An arginine flanked on its helix by a glutamate and an aspartate was the most distinctive residue of this site. The target was the BetI-type transcriptional repressor C-terminal domain-containing protein from Phycicoccus sp. Soil803, and the binder was a 91-residue minibinder. All structures and outcomes here were computed, and none was measured.

Target sequence: MLAGITRCIALHGLAASTLERMAEYSGFSRSHIRHYLGNRDAVIDSVWSYLLTPYEERFADLLSLGSPDEQVANLLDFLFGPEMETAPEDAAIQALINESLNDPALSAKVSDTYDRLIKAFADGLRRTGRFSSASQADRAAFSVISMALGASTLSLLPAQGVRRTAARANAAELVLLPAASGSRSAKRR

Starting binder: MEKELKAVIKDLKKDLKAKKKILKKAIKKNADPKLIKLIKKYIKRTEKTIKDAEDALKAGNTSLSVVFDFEYKSYEANGTLQMLAMLAAKQ

The binder's second helix lay along the target's E57, D61 and L65. Its third helix ran from the target's R7 and Y25, past Y50 and the arginine, R58, to N74 and D77. Each candidate was compared with the working design, the best binder up to that point.

## L87G

The binder's L87, on the third helix, rested against the target's L62 and N74. With glycine there, the candidate was predicted to bind worse. G87 made no lasting contact, so the change probably uncovered a nonpolar patch, and glycine may also have loosened the helix.

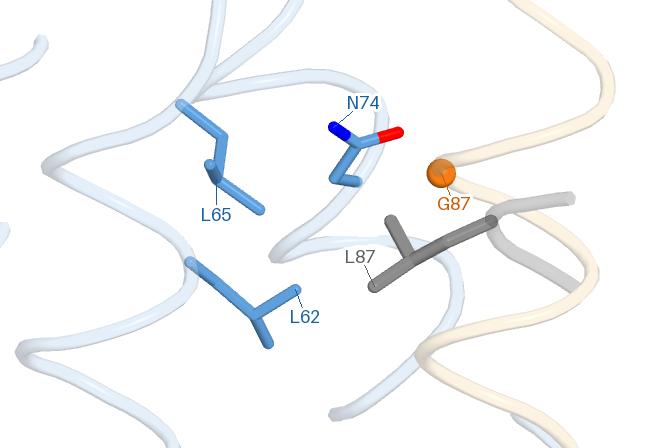
L87G beside the target's L62, L65 and N74, with the old side chain in gray, the new one in orange and target residues in blue. Each close-up shows one of several predicted models, with close polar atoms joined by dashes; the discussion ignores those that don't recur across predictions.

## F68E, M86F and K90Q

On the third helix, F68 lay against the target's G4, R7 and Y25, M86 touched D77, and K90 bonded to N74 and D77. Computed binding went down. E68 formed a salt bridge with the target's R7, while the binder's E71 lost its own. F86 met the target's N74 and D77, and Q90 kept only the hydrogen bond to N74. The lost charge pairs may have mattered, but no substitution was isolated.

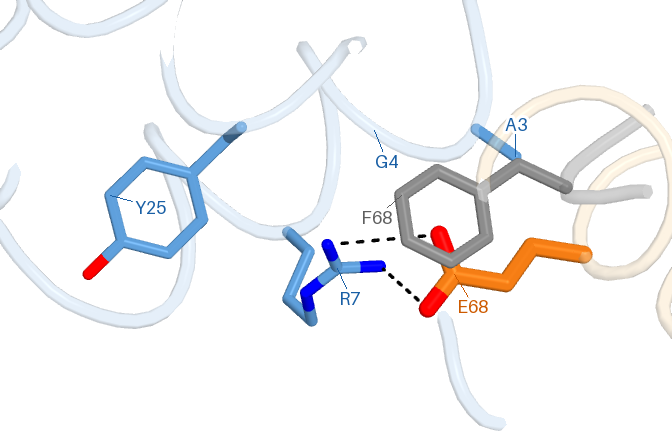
F68E with the target's A3, G4, R7 and Y25.

## R45H

R45, on the second helix, formed a salt bridge with the target's E57. The predicted effect of histidine was negative. H45 held no contact, and the binder's K41 also lost its bridge to E57. Shorter and mostly uncharged, histidine was probably a poor partner for the carboxylate.

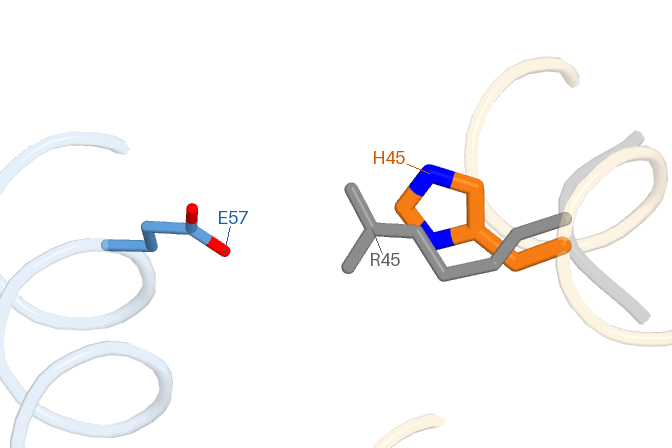
R45H and the target's E57.

## E76N

E76, midway along the third helix, touched the target's P54 and shared a backbone hydrogen bond with R58. The asparagine candidate came out ahead in the prediction and became the working design. N76 kept both contacts, while the binder's Y72 reached the target's L51 and Y75 hydrogen-bonded to its D90. A smaller, neutral side chain may have let the helix settle more closely.

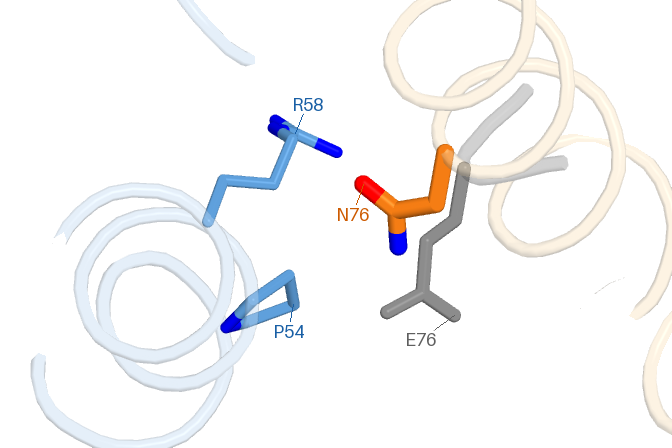
E76N near the target's P54 and R58.

## Y75L

The binder's Y75 now touched the target's A87 and hydrogen-bonded to D90. Leucine left computed binding about level and was not kept. L75 had no persistent partner, which suggested that the tyrosine's contacts contributed little.

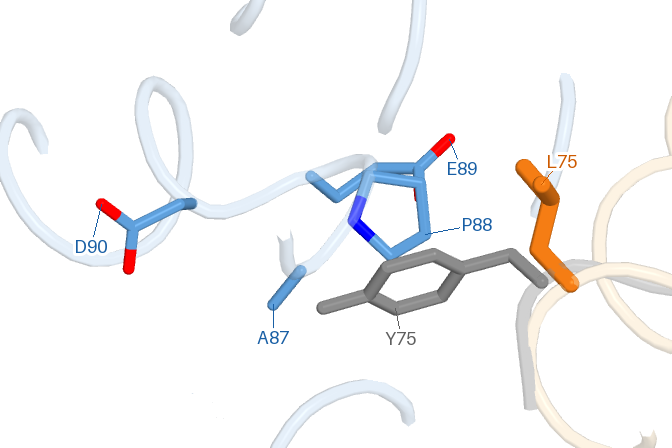
Y75L beside the target's A87, P88, E89 and D90.

## D32S, Y42F and S65G

D32, in a binder loop, grazed the target's G66, Y42 hydrogen-bonded to D61, and S65 touched S26 and bonded to its backbone. This candidate was expected to be a far weaker binder. S32 made no contact, F42 only brushed the target's E57 and D61, and G65 kept a backbone bond to S26. Loss of the tyrosine hydroxyl was a plausible cause, though its share could not be separated.

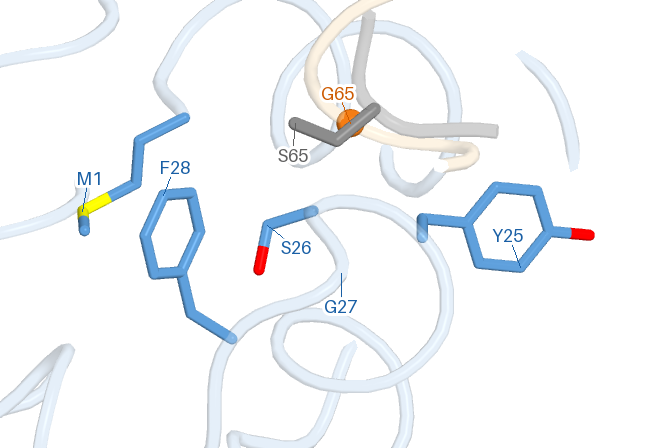
S65G with the target's M1, Y25, S26, G27 and F28.

## Y42H

This substitution changed only the second-helix tyrosine that hydrogen-bonded to the target's D61. Computed binding fell steeply. H42 scarcely reached D61. Phenylalanine lacked the hydroxyl and histidine the length, so both candidates pointed to a need for a donor at tyrosine's reach.

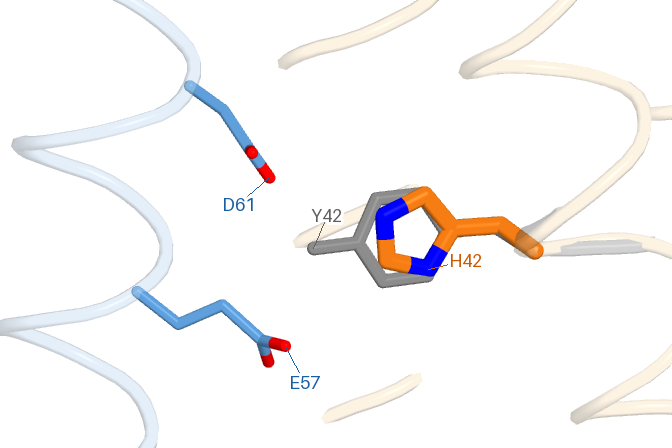
Y42H facing the target's E57 and D61.

## L64F

L64, early in the third helix, made only glancing contact with the target's Y25. With phenylalanine, the candidate came out far behind in the prediction. F64 pressed against the target's Y25 and G27, and the binder's Y75 lost its bond to D90. Despite the added contact, the rigid ring may have displaced the helix.

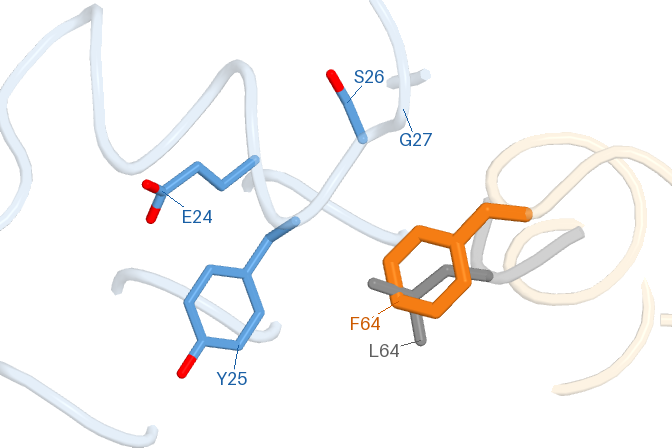
L64F against the target's E24, Y25, S26 and G27.

## K34L

K34, on the second helix, lightly brushed the target's S64 and L65. The predicted effect of leucine was strongly negative. L34 touched the same residues just as faintly. The bond from the binder's Y75 to the target's D90 vanished again, but Y75L had shed it without penalty, so the contacts did not explain the drop.

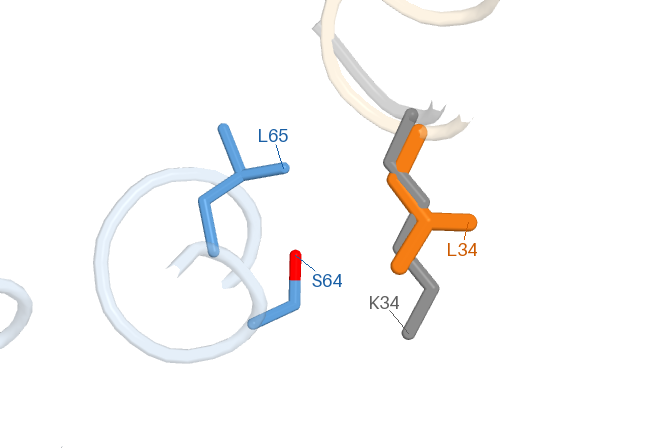
K34L near the target's S64 and L65.

## F68Q, D69E and N78R

On the third helix, F68 lay against the target's A3, G4 and R7, D69 skimmed A3 and Y50, and N78 had no regular partner. The candidate was predicted to bind better, and all three substitutions were carried forward. Q68 hydrogen-bonded to the backbone of the target's Y25 and E69 to Y50, while R78 found no stable contact. Glutamate's extra methylene probably brought Y50 within reach, but the gain belonged to the set as a whole.

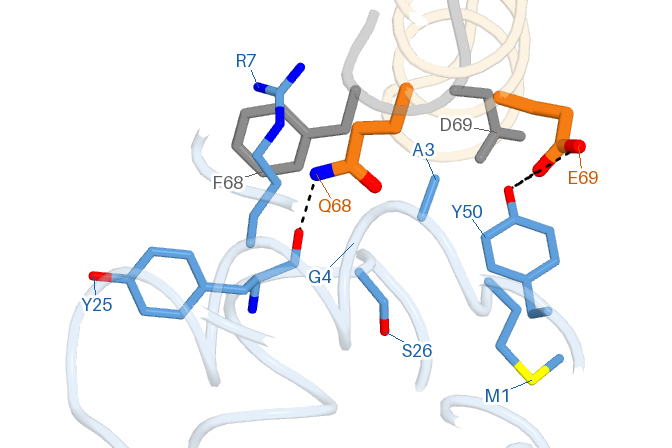
F68Q and D69E with target residues including A3, G4, R7, Y25 and Y50.

## M83D

The binder's M83 lay across the target's R58 and L62. Aspartate made no clear difference to the prediction, and methionine stayed. D83 formed a salt bridge with R58, which may have roughly repaid the lost nonpolar contact.

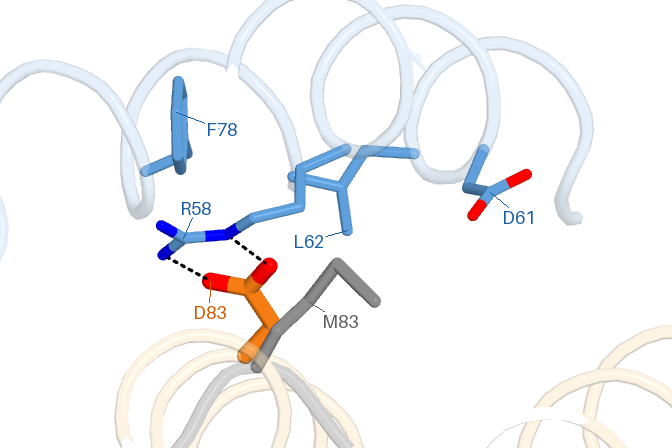
M83D among the target's R58, D61, L62 and F78.

## R45E

This substitution reversed the charge of the binder arginine paired with the target's E57. Computed binding went down. E45 had no lasting contact, and the binder's K41 again lost its bridge to E57. As with histidine, the likely cause was the removal of positive charge opposite an acid.

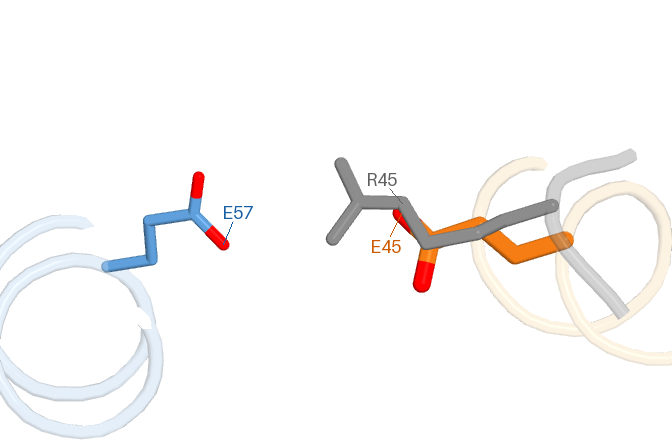
R45E opposite the target's E57.

## L64K

In the working design, L64 now rested on the target's S26. The lysine candidate was predicted to bind about as well and was set aside. K64 hydrogen-bonded to the backbone of the target's E24. A flexible chain apparently fitted where the aromatic ring had been costly.

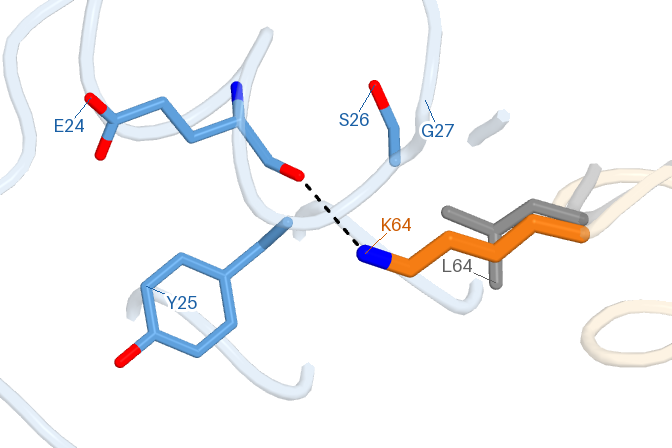
L64K beside the target's E24, Y25, S26 and G27.

## E69Q, Y75V and M83Y

The binder's E69 hydrogen-bonded to the target's Y50, Y75 bonded to Y55 and touched A87 and E89, and M83 covered R58 and L62. The candidate was predicted to bind far worse. It could not be placed reliably on the target, so its contacts were unknown and no single substitution could be blamed.

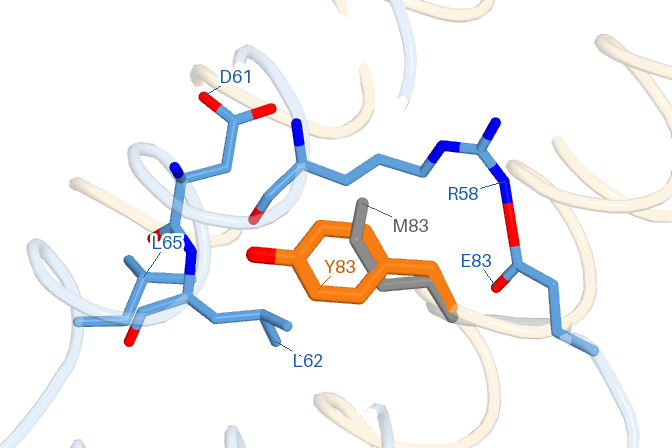
M83Y, laid onto the earlier design's pose, with the target's R58, D61, L62, L65 and E83.

## L35Q, L64V and G79A

The binder's L35 leaned on the target's L65, L64 touched S26, and G79 lay just within reach of R58. The predicted effect was neutral, and the working design stood. Q35 and A79 only grazed the target's L65 and R58 respectively, and V64 lost contact. Unless opposing effects cancelled, neither leucine was essential.

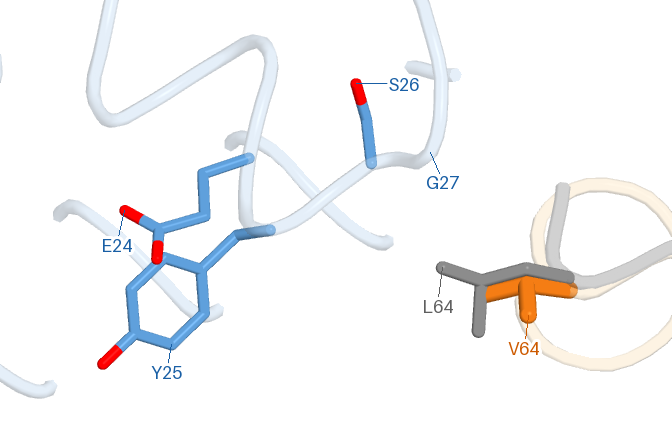
L64V near the target's E24, Y25, S26 and G27.

## G79K

G79, within the third helix, had no side chain and hardly met the target's R58. With lysine, computed binding went up, and the substitution was kept. K79 lay along the target's R58 and formed a salt bridge with D90. Alanine had reached no further than glycine, so length and charge probably supplied the gain.

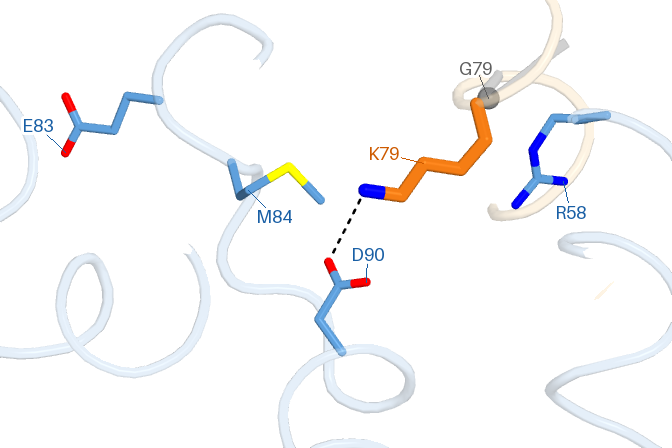
G79K with the target's R58, E83, M84 and D90.

## K41E, E69L and N76Y

The binder's K41 bridged the target's E57 and D61, E69 bonded to Y50, and N76 touched P54 and bonded to R58. This candidate came out far behind in the prediction. E41 lost both bridges, L69 only skimmed the target's A3 and Y50, and Y76 kept the asparagine's partners while lying against R58. An acid facing two acids was a likely liability, though the other substitutions may have contributed.

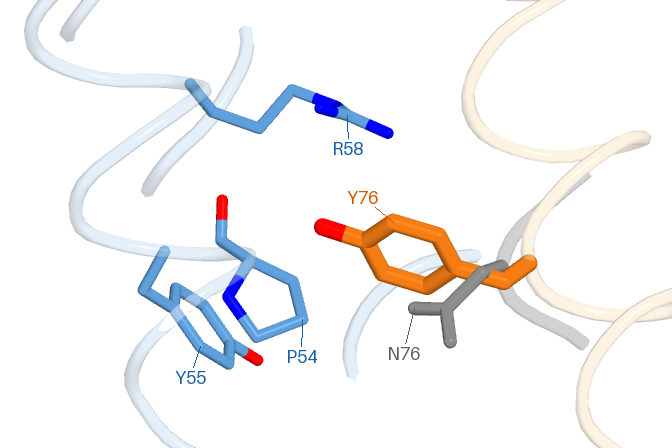
N76Y beside the target's P54, Y55 and R58.

## L38T

L38, on the second helix, lay against the target's D61. Threonine left computed binding essentially unchanged and was not adopted. T38 kept the contact, suggesting that a smaller, more polar side chain served equally well.

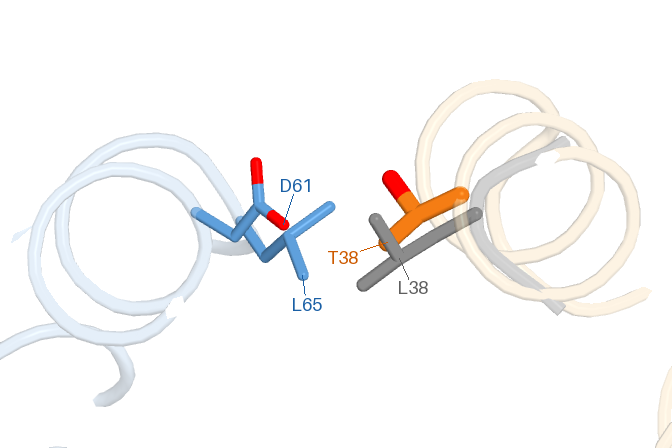
L38T with the target's D61 and L65.

## The final design

The best design overall carried F68Q, D69E, E76N, N78R and G79K. It was expected to be a far stronger binder than the start, and its interface was modelled with confidence. In that model R78, at first unpaired, formed a salt bridge with the target's E85.

Final binder: MEKELKAVIKDLKKDLKAKKKILKKAIKKNADPKLIKLIKKYIKRTEKTIKDAEDALKAGNTSLSVVQEFEYKSYNARKTLQMLAMLAAKQ

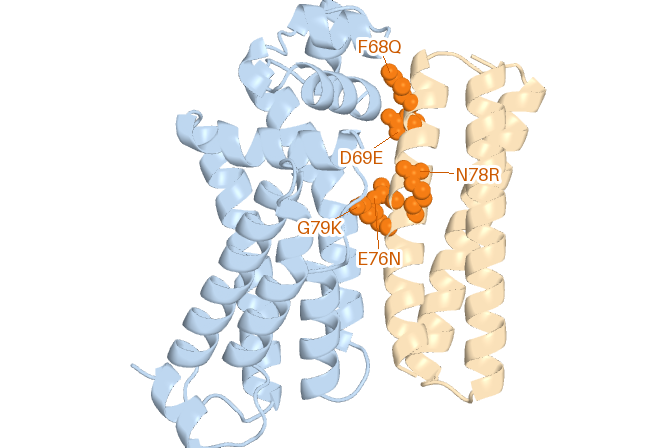
The whole final complex, with the target in pale blue, the binder in pale orange and the side chains that differ from the start as orange spheres.

## What the predictions favored

The target's E57 and D61 called for positive charge and a long hydrogen-bond donor, supplied by the binder's R45, Y42 and, on less direct evidence, K41. Around the target's R58, the predictions favored a small neutral amide at binder position 76 and a lysine at 79 that could reach the target's D90. Leucine at binder position 87 covered the target's L62, L65 and N74. Polar Q68 and E69 suited the target's Y25 backbone and Y50, although they were favored only as a set with R78.

Binder positions 38, 75 and 83 tolerated threonine, leucine and aspartate respectively, and 64 accepted lysine. The predictions argued against histidine at 42 or 45, an acid at 45, glycine at 87, phenylalanine at 64 and, for reasons the contacts did not reveal, leucine at 34.